Biochemist: The target is an OB domain-containing protein from a Candidatus Woesearchaeota archaeon.

Its sequence is: MPIEQPPKQQFKKRDPSKQVLVKNLDKDMKRISLVGTIVTKNDSILSFLLDDGTGTVNVIINDADLFGQLTEGQIVRVMGRIWGEEADIEIQGDIVQDFSKLDMTLFKQVFS

The starting antibody Fv, numbered sequentially along each chain, is: VH: EVQLVESGGGLVQPGKSLKLSCEASGFNFSKSGMHWVRQAPGRGLESVAYINAEGDKIKYADAVKGRFTVSRDNAKNLLFLQMNILKSEDTAMYYCARGKQKFSYWGQGTMVTVSS VL: DIQMTQSPSSLPASLGDRVTINCQASQDVDGAVNWYQQKPGKAPKLLIYYLSNLADGVPSRFSGSGSGRDSSFTISSLESEDIGSYYCQQADDYPYTFGPGTKLEIK

The predicted pose of the binder on its target:
């Protein structure tokens, strides 16, 4: 697990997103934040594979306009909810931010 | 092909015990969370118990806490529900279901009737 | 426990109709809503998970949507095989509670 940040005051009745690496994803986590490269898009089910250098995970974006703005090779931050178990973990993403200026090598070193 | 087969239901008097079994096949049972869900005759669905793949995280509905125990035998692909101190309101069809947040596959159910 | 309500409780419809079933949770469930079909005398079958994702092998005439506390389930063109009861379920916090169901019938 990454070093925990000081708690932020949350007014919604939801767990805050936790910044993690794909290799550290755990089926018992609830909301997470991932940074990585979009590798493969599947337009028919609005999904893409995210590669953060430690592994890959499937991300589903059920917002066709948001999904259509994404391109393979783009570095993004995805915030969303873990679904599934074991080898079938997927992320139900609801926020995607462009991180195209991020150095992924340096980012991984901070969160190793 | 995924199959879940419940057994062990029957007619039982209040205050007595009954043990249900669910035999799983067609998937990696030891890597899947499992649920028991019940449905009283003519009524809706009610979650009863959850057990994770490893058997070390267990949840119960309030109505059955302290009376029901869920367990599993991963070597034999079996899921169990030990039901103690049965009440008339426990009368229902009992289903086992595969999954964690989504119940992807369900058995046919086994009927439990609690009556004097 | 998170309470789930569902409307309508009974839905008579004709073949080919577009039908919509609504579900409301007692609190925001962060999109964790599933939909099941139960045919008479059968076990439930998962149709939709996490608001709008189709389960494997489910026809594209089934769809779902929602946000916050509210969700809906739609059959775009009713077929005879779609007759049965439909249940929403929240999967945000255990116990994963179901709605009371909607009985879909041919009128």
């Amino acid at each position: 697990m990454p070093i925990e940040q000081p708690p932020k005051q949350q007014f919604k009745k939801r767990d805050p997103s936790k910044q993690v690496l794909v290799k550290n994803l755990d089926k018992d986590m609830k909301r997470i934040s991932l940074v990585g490269t979009i590798v493969t898009k599947n337009d028919s089910i609005l999904s893409f594979l995210l590669d953060d250098g430690t592994g890959t995970v499937n991300v589903i974006i059920n917002d066709a306009d948001l999904f259509g703005q994404l391109t393979e090779g783009q570095i993004v931050r995805v915030m969303g909810r873990i679904w599934g178990e074991e080898a079938d973990i997927e992320i139900q993403g609801d926020i995607v931010q462009d991180f195209s200026k991020l150095d992924m090598t340096l980012f991984k070193q901070v969160f190793s | 092909e995924v199959q879940l087969v419940e057994s062990g239901g029957g007619l039982v008097q209040p205050g007595k015990s009954l043990k249900l079994s669910c035999e799983a096949s067609g998937f990696n049972f030891s890597k899947s969370g499992m649920h028991w869900v019940r449905q009283a005759p003519g009524r809706g669905l009610e979650s009863v118990a959850y057990i994770n793949a490893e058997g070390d995280k267990i949840k119960y509905a309030d109505a059955v806490k302290g009376r029901f125990t869920v367990s599993r035998d991963n070597a034999k692909n079996l899921l169990f529900l030990q039901m103690n101190i049965l009440k008339s309101e426990d009368t229902a069809m009992y289903y086992c279901a595969r999954g964690k947040q989504k119940f992807s596959y369900w058995g046919q159910g086994t009927m439990v009737t609690v009556s004097s | 426990d998170i309470q789930m309500t569902q409307s309508p409780s009974s839905l008579p419809a004709s073949l080919g109709d577009r039908v919509t079933i609504n579900c409301q949770a007692s609190q925001d469930v962060d999109g964790a809503v599933n939909w099941y079909q139960q045919k008479p005398g059968k076990a439930p079958k998962l149709l939709i998970y996490y608001l709008s994702n189709l389960a494997d092998g489910v026809p594209s005439r089934f769809s779902g949507s929602g946000s916050g506390r509210d969700s809906s389930f739609t059959i775009s063109s009713l077929e005879s095989e779609d007759i049965g009861s439909y249940y929403c379920q929240q999967a945000d916090d255990y116990p994963y509670t179901f709605g009371p169901g909607t009985k879909l019938e041919i009128k």

Structural biologist: All structures and effects here are computed, not measured, and come from assessing the interface in predicted complexes.

Biochemist: With the starting design as the template, what comes of changing light aspartate 28 to asparagine and light aspartate 92 to serine?

Structural biologist: That mutant is expected to be a far weaker binder, and has no reliable placement on the target. In the template, light Asp28 in CDR-L1 only grazes the target's Arg14, whereas light Asp92 in CDR-L3 forms salt bridges and backbone hydrogen bonds with the target's Lys30 and Arg81. Losing the latter charge is the likelier cause, though the changes come together.

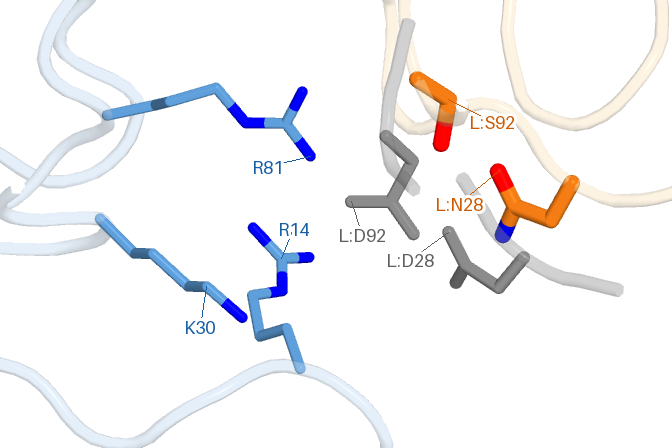
Light aspartate 28 to asparagine and aspartate 92 to serine, with old side chains gray, new ones orange, and the target's Arg14, Lys30 and Arg81 blue. Each close-up shows one of several predicted models, with close polar atoms joined by dashes; only those that persist from model to model count as bonds in the text.

Biochemist: What about light tyrosine 50 to lysine with light aspartate 92 to glycine?

Structural biologist: Again a far weaker binder is expected, with no dependable pose. Light Tyr50 in CDR-L2 normally rests against the target's Trp83 and Gln92. The pair removes that ring, discards an acid and adds a positive charge near a basic patch, any of which could hurt.

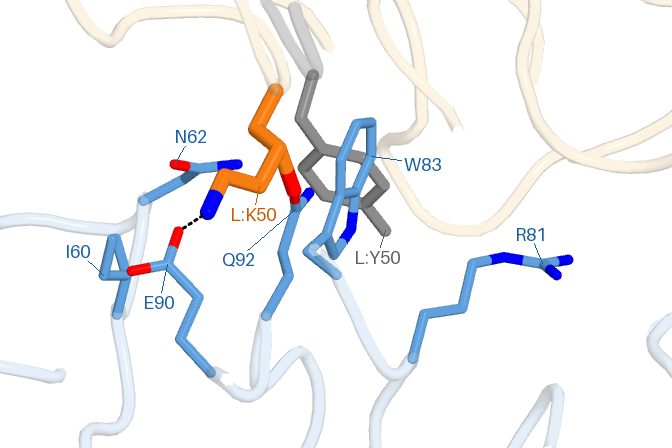
Light tyrosine 50 to lysine, with the target's Arg81, Trp83 and Gln92.

Biochemist: And heavy lysine 100 to histidine, in CDR-H3?

Structural biologist: It is expected to bind about as well as the template, which stays. The lysine hydrogen-bonds to the backbone of the target's Lys27 and pairs with its Asp28; histidine instead makes a backbone hydrogen bond with the target's Glu85. Heavy Tyr50 gains a bond to the target's Glu86, while heavy Gly33, Glu54 and Gln101 lose contacts, so the trades seem to cancel.

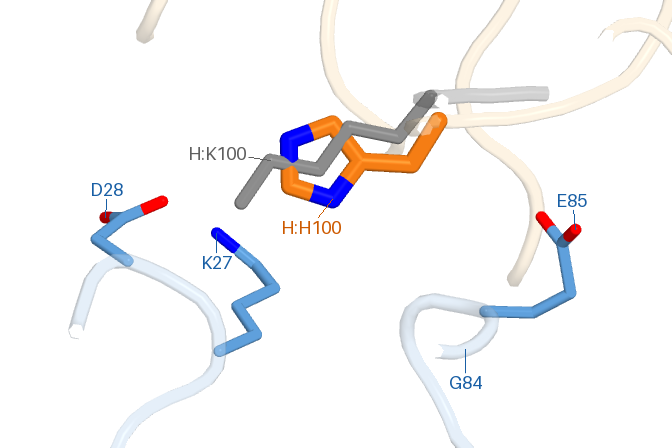
Heavy lysine 100 to histidine, with the target's Lys27, Asp28, Gly84 and Glu85.

Biochemist: How does light aspartate 30 to tyrosine fare?

Structural biologist: It is expected to be a weaker binder, and its position on the target is uncertain. This CDR-L1 aspartate lies against the target's Arg14 and Arg31 and forms salt bridges with its Arg31 and Arg81. A neutral ring presumably cannot replace that charge pairing.

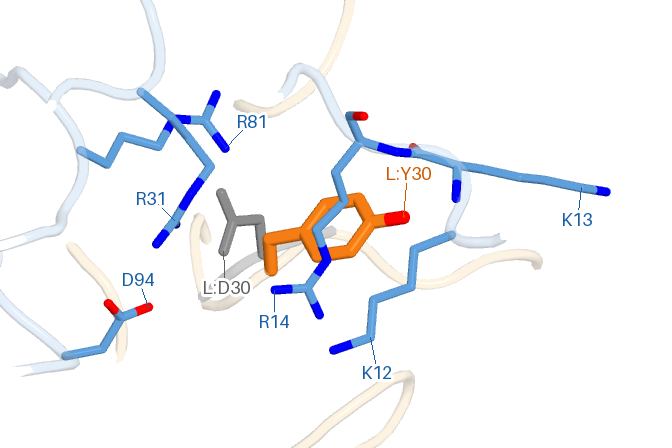
Light aspartate 30 to tyrosine, laid onto the template's pose, with the target's Arg14, Arg31 and Arg81.

Biochemist: Suppose we change light tyrosine 49 to aspartate and light tyrosine 50 to serine.

Structural biologist: Expected binding is essentially unchanged, so the template stands. Light Tyr49, a framework residue, leans on the target's Trp83 and hydrogen-bonds to its Glu90. The new aspartate hydrogen-bonds to Trp83, while the serine still touches that ring and bonds to the target's Asn62 and Gln92. The pose shifts, giving the heavy chain contacts with the target's Glu86 but costing others. Polar bonds apparently compensate for the lost rings.

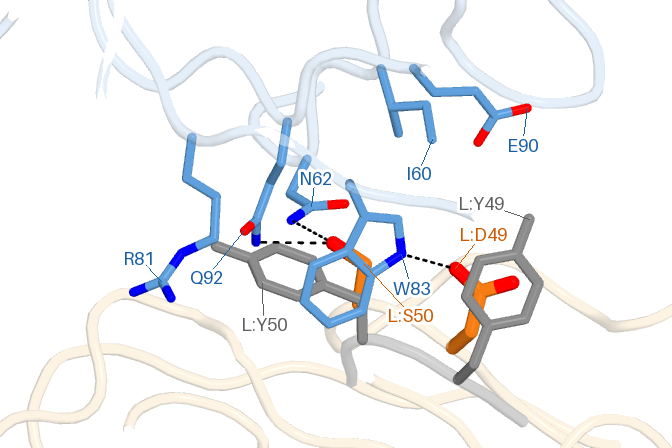
Light tyrosine 49 to aspartate and tyrosine 50 to serine, with the target's Asn62, Trp83, Glu90 and Gln92.

Biochemist: What does light aspartate 30 to glutamate do?

Structural biologist: This one is expected to be a comparable binder, and isn't carried forward. The longer acid keeps the salt bridges to the target's Arg31 and Arg81 and extends them to its Lys12 and Arg14, though it remains near the target's like-charged Asp94. Losses elsewhere, including heavy Lys100's salt bridge, may offset the added reach.

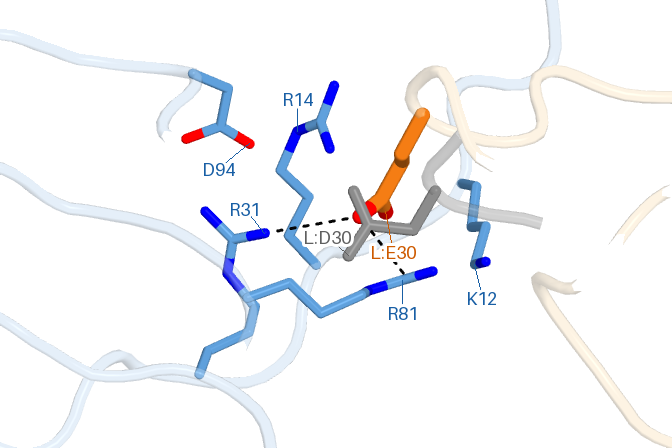
Light aspartate 30 to glutamate, with the target's Lys12, Arg14, Arg31, Arg81 and Asp94.

Biochemist: And light aspartate 30 to serine?

Structural biologist: Serine is expected to make a much weaker binder, with no trustworthy pose. Both a small and a large neutral residue do poorly here while glutamate holds level, which suggests that the target's arginine cluster needs a negative charge more than a particular size.

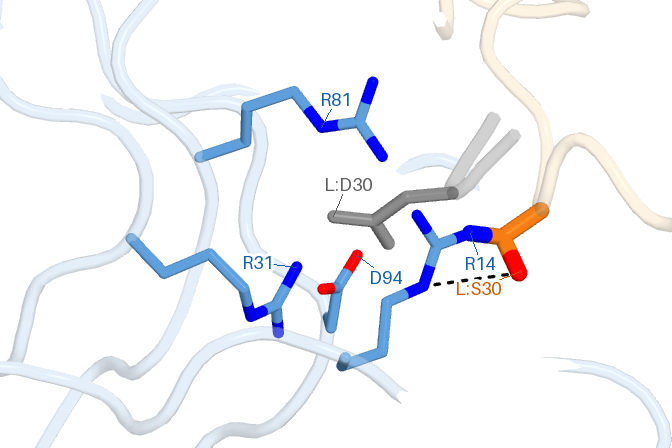
Light aspartate 30 to serine, with the target's Arg14, Arg31, Arg81 and Asp94.

Biochemist: What happens with heavy lysine 31 to glutamine plus light aspartate 92 to phenylalanine?

Structural biologist: The mutant is expected to be a far weaker binder, and cannot be placed with confidence. Heavy Lys31 in CDR-H1 only skims the target's Glu85 and Glu86, so suspicion falls on the lost salt bridges to its Lys30 and Arg81. Every mutant lacking light Asp92 fares badly, although each carries a second change.

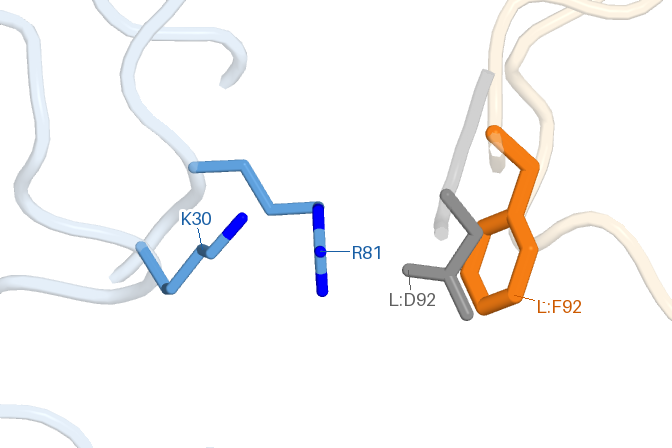
Light aspartate 92 to phenylalanine, with the target's Lys30 and Arg81.

Biochemist: How about heavy serine 32 to arginine with heavy asparagine 52 to aspartate?

Structural biologist: That is expected to be a stronger binder, and it becomes the template. Heavy Ser32 in CDR-H1 hardly reaches the target's Glu85, and heavy Asn52 in CDR-H2 only brushes its Lys27. Now the arginine forms a salt bridge with the target's Asp88, and the aspartate pairs with Lys27. Matching opposite charges at underused positions plausibly explains the gain, though neither change can be credited alone.

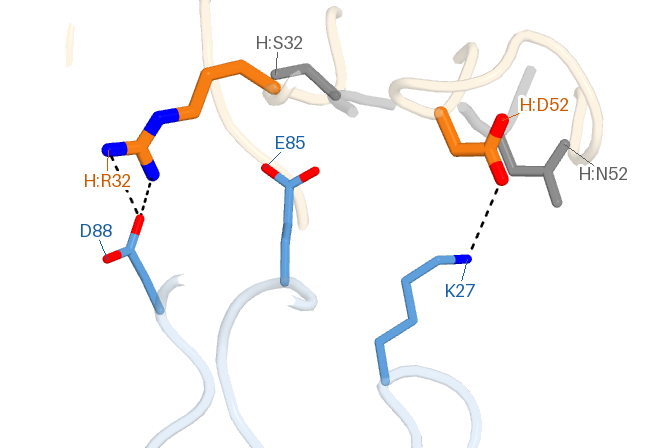
Heavy serine 32 to arginine and asparagine 52 to aspartate, with the target's Lys27, Glu85 and Asp88.

Biochemist: On that template, what about light aspartate 28 to tyrosine?

Structural biologist: A weaker binder is expected. Tyrosine lies along the target's Arg14 and hydrogen-bonds to it, where aspartate makes only glancing contact. However, heavy Lys100 loses its salt bridge to the target's Asp28, and light Asn53 its bond to the target's Gln92. Those losses, or the missing charge beside a basic patch, may outweigh the closer fit.

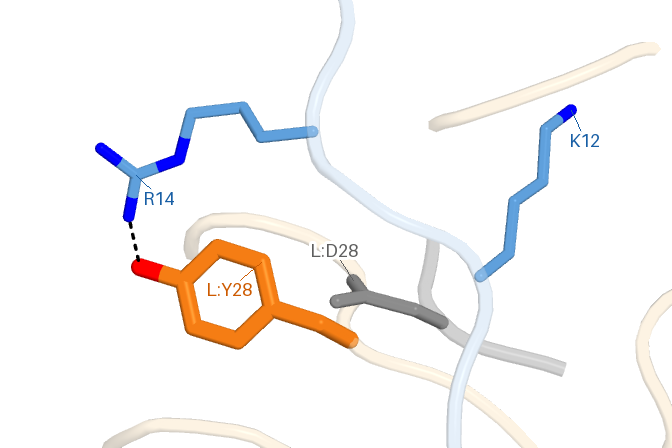
Light aspartate 28 to tyrosine, with the target's Lys12 and Arg14.

Biochemist: And heavy lysine 102 to serine?

Structural biologist: It is expected to be a stronger binder and takes over as the template. Before and after, this CDR-H3 residue makes only marginal contact with the target's Trp83, so the contacts don't explain the improvement.

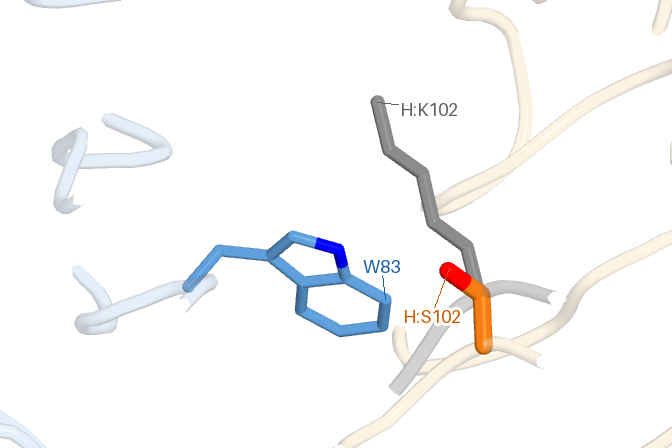
Heavy lysine 102 to serine, with the target's Trp83.

Biochemist: In the same loop, what does heavy glycine 99 to tyrosine give?

Structural biologist: It gives what is expected to be a weaker binder. Glycine scarcely meets the target's Glu85, whereas tyrosine presses against it and the pose shifts. Heavy His35 gains a hydrogen bond to Glu85, but heavy Gly33 loses one, and heavy Asp52 leaves the target's Lys27 to sit near its like-charged Glu86. The ring seems to push its neighbors out of register.

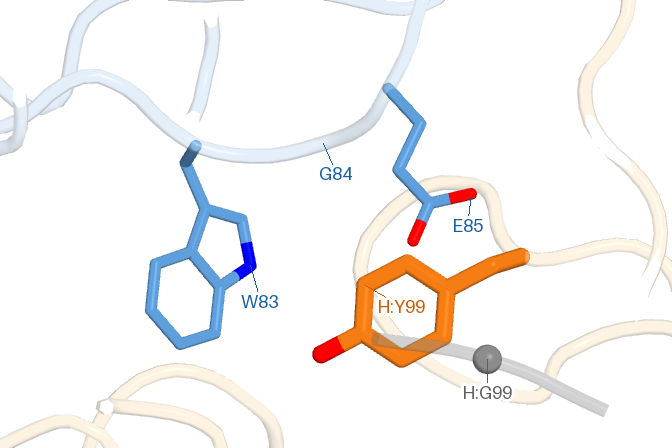
Heavy glycine 99 to tyrosine, with the target's Trp83, Gly84 and Glu85.

Biochemist: What of light asparagine 34 to tyrosine?

Structural biologist: The mutant is expected to be a much weaker binder, and no convincing pose emerges. In the template, this asparagine at the end of CDR-L1 already sits against the target's Trp83, so a tyrosine probably crowds the space that ring occupies.

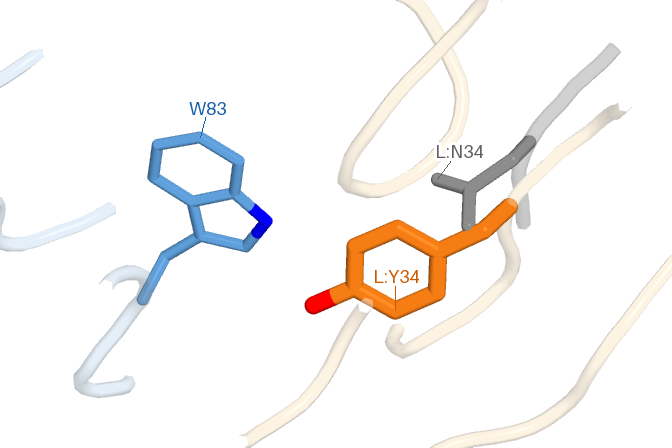
Light asparagine 34 to tyrosine, with the target's Trp83.

Biochemist: How does heavy glutamine 101 to leucine compare?

Structural biologist: Leucine is expected to make a weaker binder. The CDR-H3 glutamine both rests on the target's Trp83 and hydrogen-bonds to the backbone of its Ile82 and Gly84. Leucine keeps the ring contact but has no polar tip for those bonds, which likely accounts for the drop.

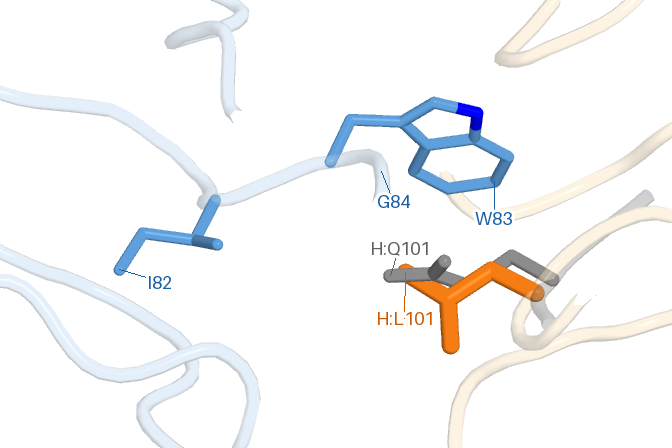
Heavy glutamine 101 to leucine, with the target's Ile82, Trp83 and Gly84.

Biochemist: What does heavy lysine 100 to histidine do on the current template?

Structural biologist: Here it is expected to be a stronger binder, and it becomes the new template. By now the lysine lacks its salt bridge to the target's Asp28, keeping just the hydrogen bond to the backbone of its Lys27. Histidine nestles against Lys27 and bonds to the backbone of the target's Gly84. Having less to give up may be why a previously neutral change now helps.

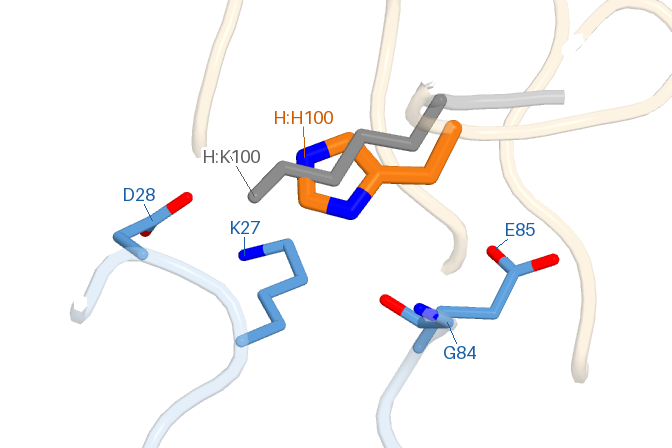
Heavy lysine 100 to histidine, with the target's Lys27, Asp28, Gly84 and Glu85.

Biochemist: And light tyrosine 49 to tryptophan?

Structural biologist: That one is expected to be a weaker binder. Either ring lies against the target's Trp83, and the larger one finds no new partner. The contacts offer no clear reason for the decline.

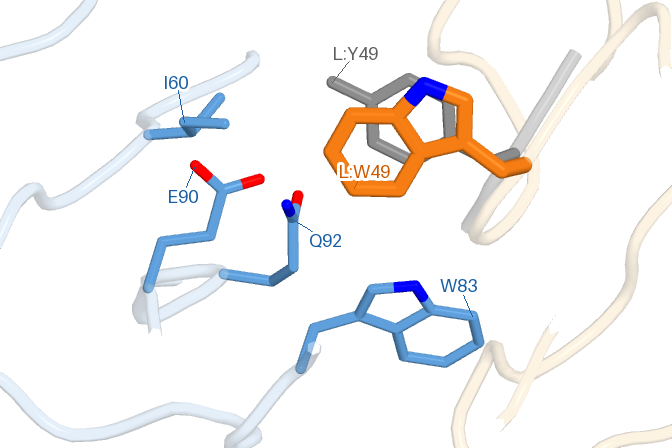
Light tyrosine 49 to tryptophan, with the target's Ile60, Trp83, Glu90 and Gln92.

Biochemist: What about light tyrosine 50 to tryptophan with light alanine 91 to methionine?

Structural biologist: Together they are expected to make a far weaker binder, with no settled pose. In the template, light Tyr50 touches the target's Arg81, Trp83 and Gln92, and light Ala91 in CDR-L3 also abuts Trp83. Enlarging both may overfill that site, though either could be responsible.

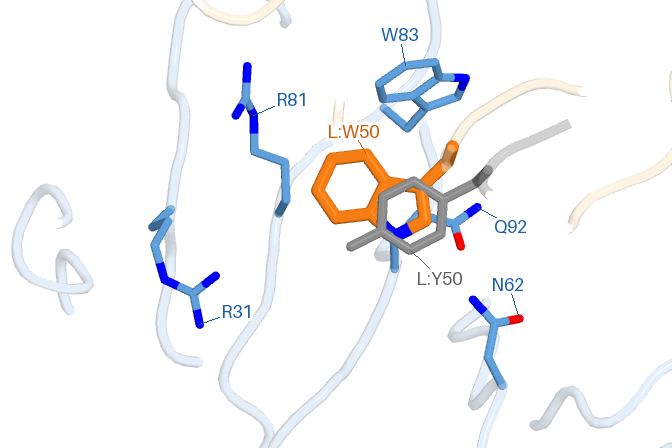
Light tyrosine 50 to tryptophan, with the target's Arg81, Trp83 and Gln92.

Biochemist: Which design comes out best overall?

Structural biologist: The current template, whose changes are all heavy: serine 32 to arginine, asparagine 52 to aspartate, lysine 100 to histidine and lysine 102 to serine. It is expected to be a far stronger binder than the starting design, although its predicted interface is only moderately confident.

Its sequence is: VH: EVQLVESGGGLVQPGKSLKLSCEASGFNFSKRGMHWVRQAPGRGLESVAYIDAEGDKIKYADAVKGRFTVSRDNAKNLLFLQMNILKSEDTAMYYCARGHQSFSYWGQGTMVTVSS VL: DIQMTQSPSSLPASLGDRVTINCQASQDVDGAVNWYQQKPGKAPKLLIYYLSNLADGVPSRFSGSGSGRDSSFTISSLESEDIGSYYCQQADDYPYTFGPGTKLEIK

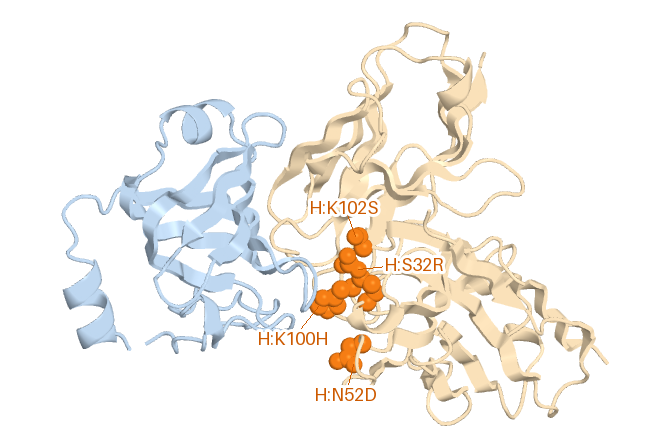
The whole final complex, with the target pale blue, the antibody pale orange, and side chains that differ from the start as orange spheres.

Biochemist: So what does this target want from a binder?

Structural biologist: The predictions favor acids facing its basic patch of Arg14, Lys30, Arg31 and Arg81. That means aspartate or glutamate at light 30, and probably aspartate at light 92 and 28.

Around the target's Trp83, they favor a snug enclosure of light Ala32, Asn34, Tyr49, Tyr50 and Ala91, with heavy Gln101 supplying hydrogen bonds to the neighboring target backbone. Smaller polar residues at light 49 and 50 are tolerated as a pair. Nearby, light Ser52 and Asn53 provide polar partners for the target's Asn62 and Gln92.

On the heavy side, they favor Arg32 opposite the target's Asp88 together with Asp52 opposite its Lys27, and retain Lys57 opposite its Asp28. In that setting, serine suits heavy 102 and histidine suits heavy 100. What they disfavor is removing the light acids, making heavy 101 purely hydrophobic, or adding bulk at heavy 99 or around the target's Trp83.